# Antibody substitutions against a stress-response A/B barrel protein

Our target is a stress-response A/B barrel domain-containing protein from Bacillota: MVKHIVLWKLKKAQSDNAAGIAASLRSRFKALLGIVDGLTAIDVGVNYNGGEYDLCLVADFTDKKAQEAYQTHPEHLKIKELVHQVICGRTSFDYEYTA

Our starting binder, and first lead, is an antibody Fv: VH: EVQLVESGGGLVQPGGSLRLSCAASGFTISLLIMNWVRQAPGKGLEWVGEIQNLPPSITTHYAESVKGRFTISRDDSKNSLYLQMNSLKTEDTAVYYCARLASGYSLPDGFYGAEAPWGQGTTVTVSS VL: DIVMTQTPLSLSVTPGQPASISCKSSQSVLGDQGINFLNWVLQKPGQSPQRLIYEASNRASGVPDRFSGSGSGTDFTLKISRVEAEDVGVYYCMQDLTLSTFGQGTKLEIK

Let's look at the site. The heavy chain meets the target's helices around I21, L82 and Q85, while the light chain reaches the C88–R90 strand and the K11–A13 loop. Binder residues are always labelled heavy or light, and unlabelled residues are the target's. Numbering is sequential along each chain. The structures and effects we'll discuss are a model's predictions, plausible but unverified by experiment.

## Heavy Y105->R

The model suggests that heavy Y105->R leaves affinity far lower. This CDR-H3 tyrosine lies against H84, I87, C88 and G89, and its backbone hydrogen-bonds to H84. The arginine variant cannot be placed reliably, perhaps because a flexible, charged chain poorly replaces a flat ring.

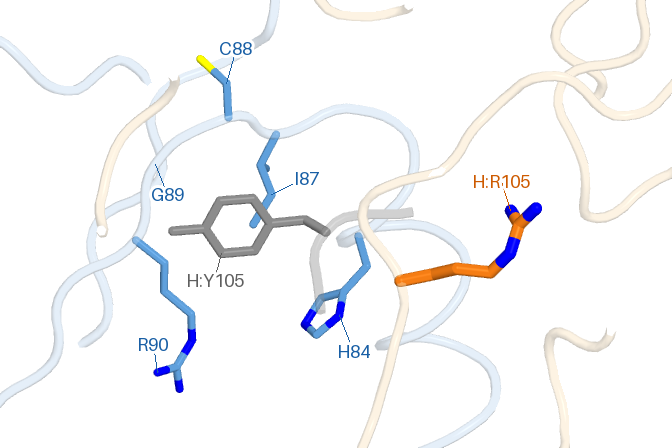
Heavy Y105->R is overlaid on the earlier pose, with the old side chain gray, the new one orange, and target H84 and I87–R90 blue. The close-ups each come from a single predicted structure, whose polar contacts are dashed; the discussion ignores those that don't recur across predictions.

## Heavy A102->V

Heavy A102->V, when evaluated, neither helps nor hurts predicted binding. The CDR-H3 alanine only grazes K11, whereas valine rests against Q85. That small added contact apparently counts for little.

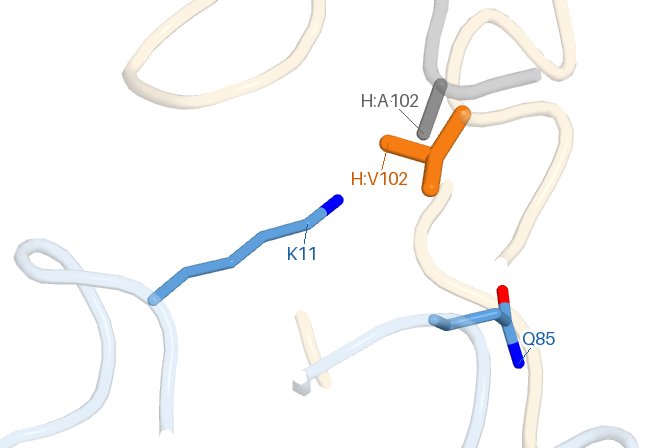
Heavy A102->V is shown with target K11 and Q85.

## Heavy Y105->E

The bottom line on heavy Y105->E is much poorer predicted binding. Tyrosine's contacts around H84 and C88 give way to an uncertain pose. Since both charges fare badly, losing the ring is the likelier cause.

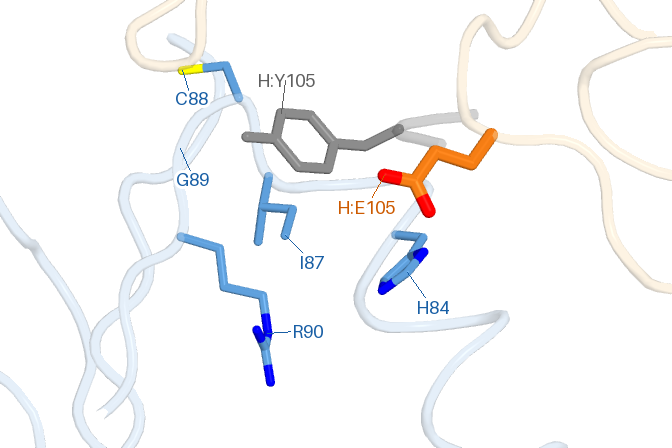
Heavy Y105->E is overlaid on the earlier pose beside target H84 and I87–R90.

## Light L99->N

The light L99->N variant is expected to bind less tightly than the current lead. Leucine in CDR-L3 touches A13, while asparagine has no dependable placement. A polar amide is probably a poorer partner for alanine's methyl group.

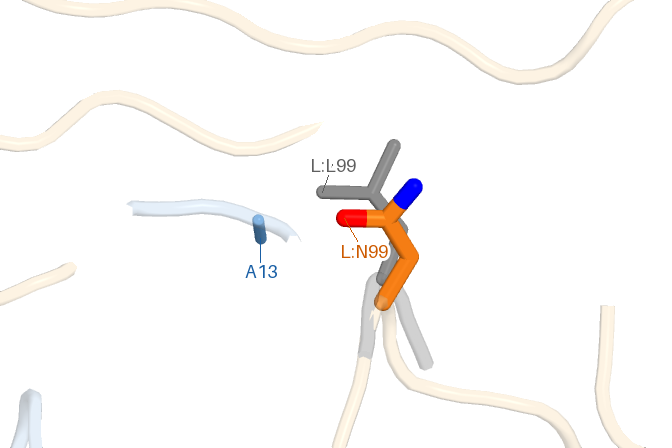
Light L99->N appears beside target A13.

## Heavy P55->F

Following heavy P55->F, the modelled complex is about equally stable. The CDR-H2 proline skims S24 and R28, and phenylalanine merely skims S24. Elsewhere, heavy Q52 gains a hydrogen bond to Q14 and heavy Y105 reaches R90, but heavy S57 loses its bond to N17.

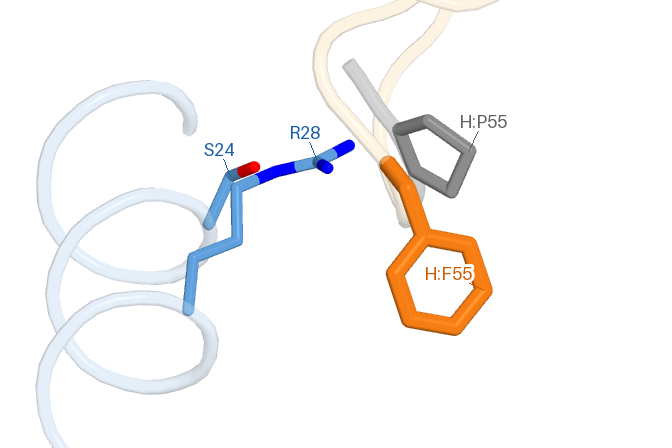
Heavy P55->F is drawn with target S24 and R28.

## Light F37->M

Once light F37->M is introduced, the antibody is predicted to bind far more weakly. This CDR-L1 phenylalanine sits against K11 and C88, and methionine leaves the pose unresolved. Being hydrophobic seems insufficient here.

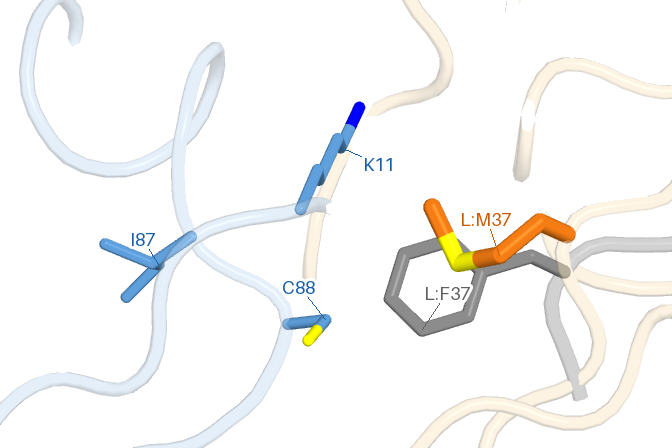
Light F37->M is shown with target K11, I87 and C88.

## Light Q33->F

The model suggests that light Q33->F lowers affinity sharply. The CDR-L1 glutamine hydrogen-bonds to the backbone of R90. Phenylalanine's side chain cannot do that, though without a trustworthy pose we can't separate the missing bond from the added bulk.

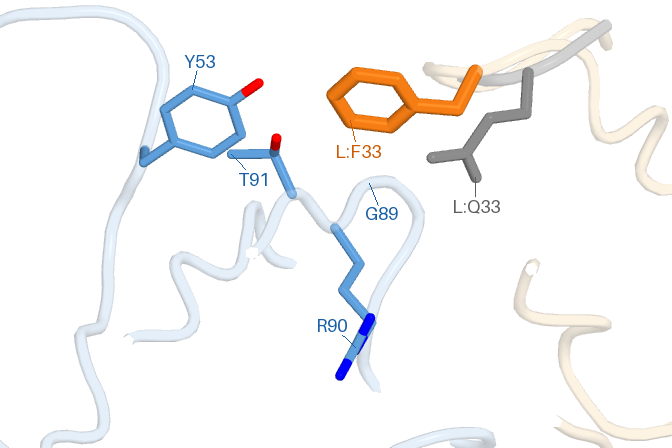
Light Q33->F appears with target Y53, G89, R90 and T91.

## Heavy F111->Y

Evaluating heavy F111->Y shows little change in predicted binding. This CDR-H3 position gives up its contact with E81, and heavy Y105 loses its backbone pairing with H84. In possible compensation, heavy Y112 meets K80 and H84, and light D96 forms a salt bridge with K11.

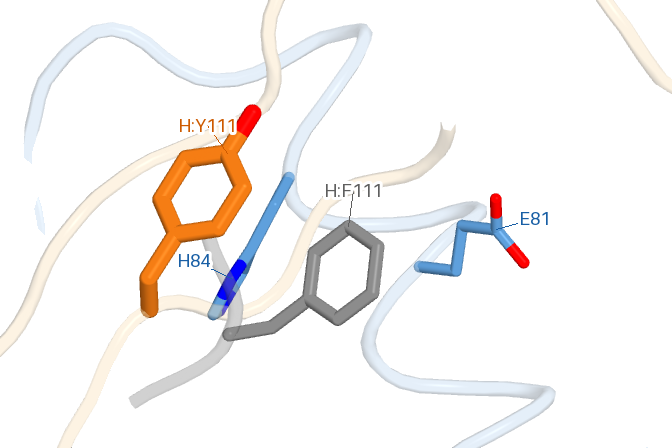
Heavy F111->Y is drawn with target E81 and H84.

## Light F37->A

For light F37->A, the bottom line is far poorer computed binding. We get no reliable pose, but a methyl group presumably cannot fill the ring's space against K11 and C88.

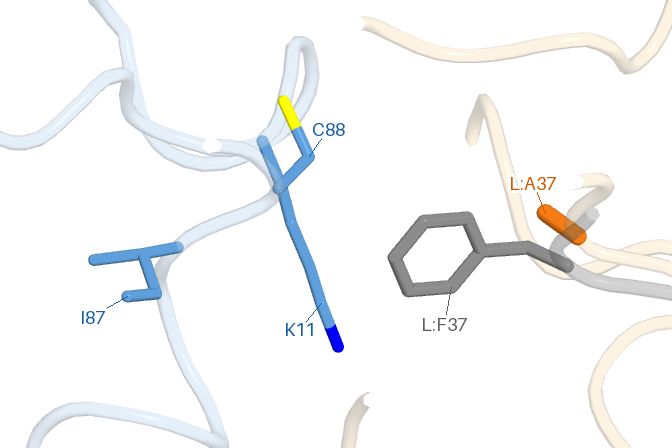
Light F37->A appears beside target K11, I87 and C88.

## Heavy G110->W

The heavy G110->W variant is predicted to bind about as tightly as the current lead. Glycine in CDR-H3 brushes K80, and tryptophan, for all its size, only brushes E81. Heavy L31 loses its hydrogen bond to Q85, perhaps offsetting gains elsewhere, including light D96's salt bridge with K11.

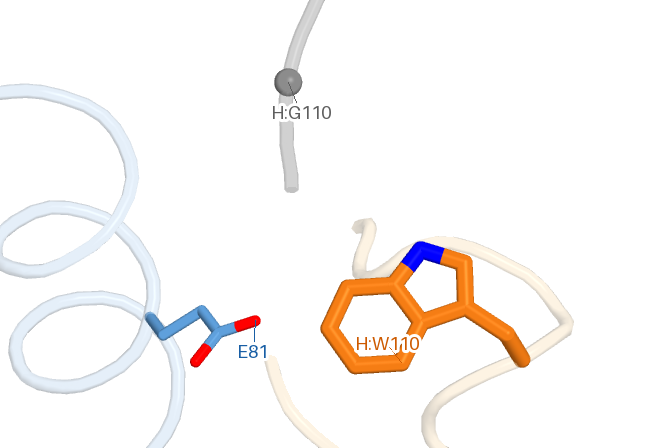
Heavy G110->W is shown with target E81, the old binder overlaid on the new pose.

## Heavy I33->H

Following heavy I33->H, the modelled complex is less stable. The CDR-H1 isoleucine holds Q85 through both packing and a backbone hydrogen bond. Histidine's placement is uncertain, but its polar ring may fit badly where a branched hydrocarbon sits.

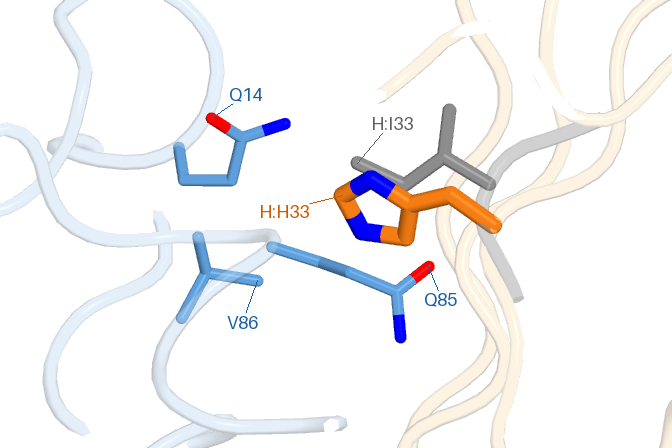
Heavy I33->H is drawn with target Q14, Q85 and V86.

## Heavy P55->Q

With heavy P55->Q in place, predicted binding is neither tighter nor weaker. Proline's glancing contacts give way to a backbone hydrogen bond with S24, and light D96 again bridges to K11. The contacts don't explain why this brings no benefit.

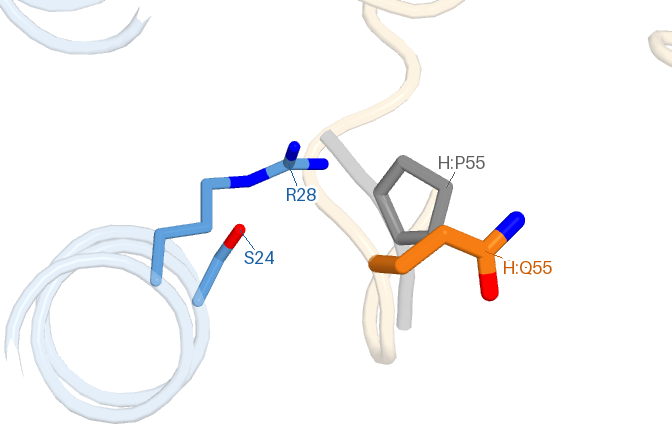
Heavy P55->Q appears with target S24 and R28.

## Light F37->L

The model suggests that light F37->L leaves affinity much lower, with no settled pose. Leucine is bulky and nonpolar, so what it lacks against K11 and C88 may be phenylalanine's broad, flat face.

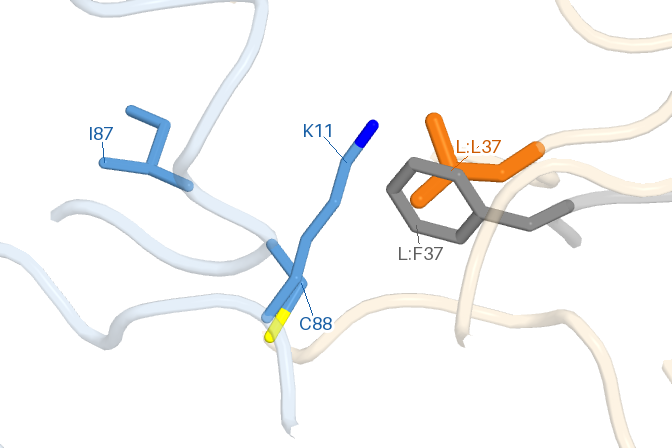
Light F37->L is shown with target K11, I87 and C88.

## Heavy Q52->F

On evaluation, heavy Q52->F helps predicted binding greatly. The CDR-H2 glutamine hardly reaches Q14 and V86, whereas phenylalanine nestles against L82 and V86. Covering these nonpolar side chains is the likely benefit. Light D96's salt bridge with K11 also appears, but we've seen that in neutral variants. This variant becomes the current lead.

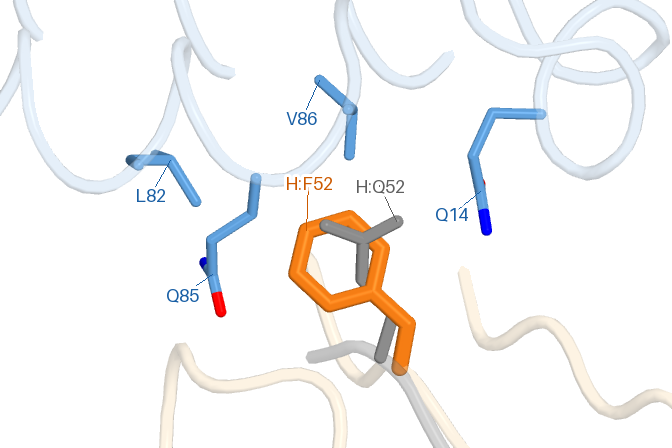
Heavy Q52->F is drawn with target Q14, L82, Q85 and V86.

## Light T98->Y

The bottom line on light T98->Y is improved predicted binding over the current lead. The CDR-L3 threonine has no lasting target contact, while tyrosine leans on K12, plausibly along the lysine's hydrocarbon stem.

Salt bridges also form from heavy D109 to K80 and from light D32 to K9, while heavy L54 loses contact with S24 and L82, so the effect may not be purely local. We carry this substitution forward alongside heavy F52.

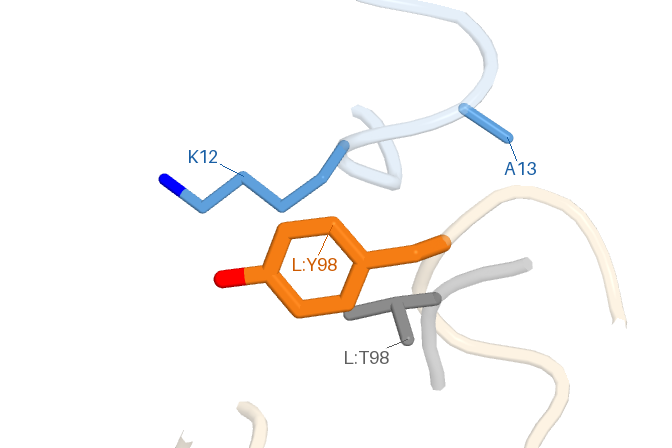
Light T98->Y appears beside target K12 and A13.

## Light F37->K

The light F37->K variant is expected to bind far less tightly than the current lead, and its pose is unclear. A positive charge near K11 could be unwelcome, but uncharged replacements suffer too, pointing again to the missing ring.

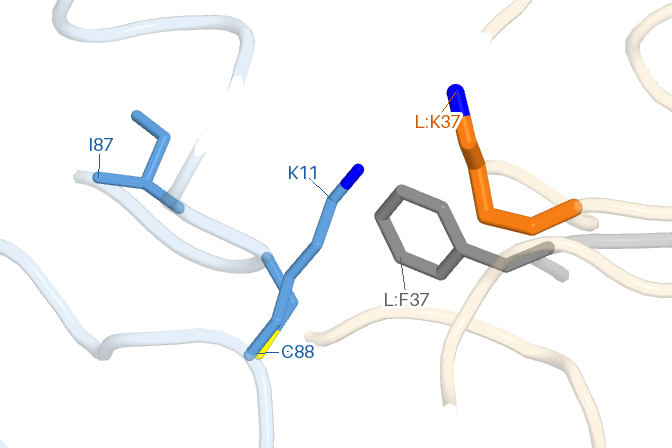
Light F37->K is shown with target K11, I87 and C88.

## Heavy G104->L

Following heavy G104->L, the modelled complex is more stable. The CDR-H3 glycine scarcely meets H84, whereas leucine spans E81, H84 and Q85, probably filling space along that helix face.

Heavy Y105's backbone pairs with H84, as in the starting design, and heavy L54 regains S24. Heavy S103 gains a backbone hydrogen bond to K11 as light D96 loses one, and heavy D109's salt bridge disappears. We keep this substitution too.

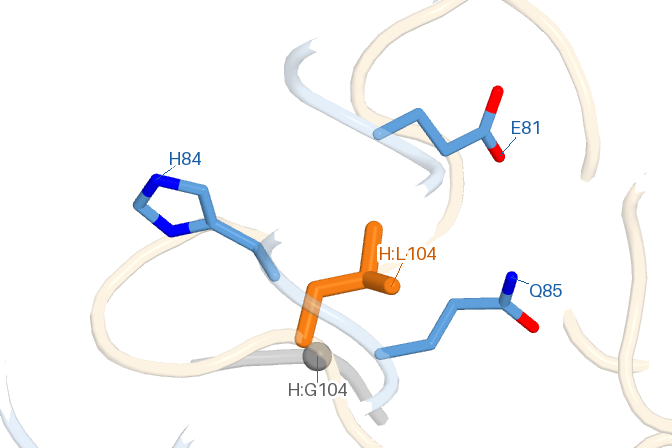
Heavy G104->L is drawn with target E81, H84 and Q85.

## Heavy Q52->F, light T98->Y and heavy G104->L together

The best design combines these three substitutions and is predicted to bind far better than the start: VH: EVQLVESGGGLVQPGGSLRLSCAASGFTISLLIMNWVRQAPGKGLEWVGEIFNLPPSITTHYAESVKGRFTISRDDSKNSLYLQMNSLKTEDTAVYYCARLASLYSLPDGFYGAEAPWGQGTTVTVSS VL: DIVMTQTPLSLSVTPGQPASISCKSSQSVLGDQGINFLNWVLQKPGQSPQRLIYEASNRASGVPDRFSGSGSGTDFTLKISRVEAEDVGVYYCMQDLYLSTFGQGTKLEIK

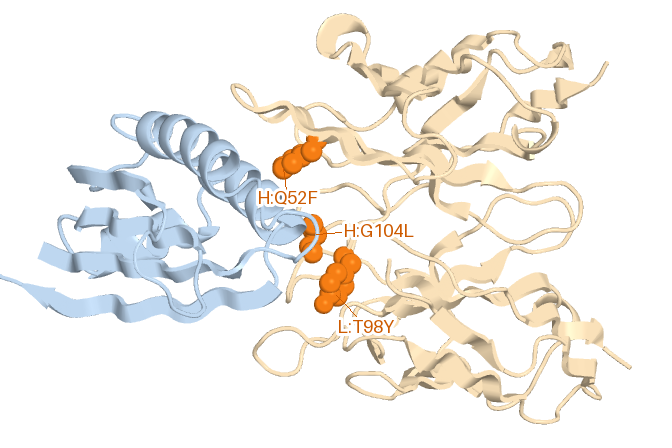
The whole final complex shows the target in pale blue, the binder in pale orange, and the side chains that differ from the start as orange spheres.

So what does this target want? The predictions favor substantial side chains where there is surface to cover: an aromatic at heavy 52 against L82 and V86, leucine at heavy 104 along the helix, and tyrosine at light 98 against K12.

They also favor keeping the rings of heavy Y105 and light F37, both against C88. Every replacement tried there fares far worse, although none is aromatic. Light Q33 appears to need its hydrogen-bonding side chain, and heavy I33 and light L99 their aliphatic ones, though each inference rests on a single variant.

What should we avoid? The predictions argue against trading those two rings for charged side chains, or light F37 for smaller nonpolar ones. They also give no reward for the extra bulk tried at heavy 55, 102, 110 and 111. Size seems to pay only where the side chain fits closely against the target.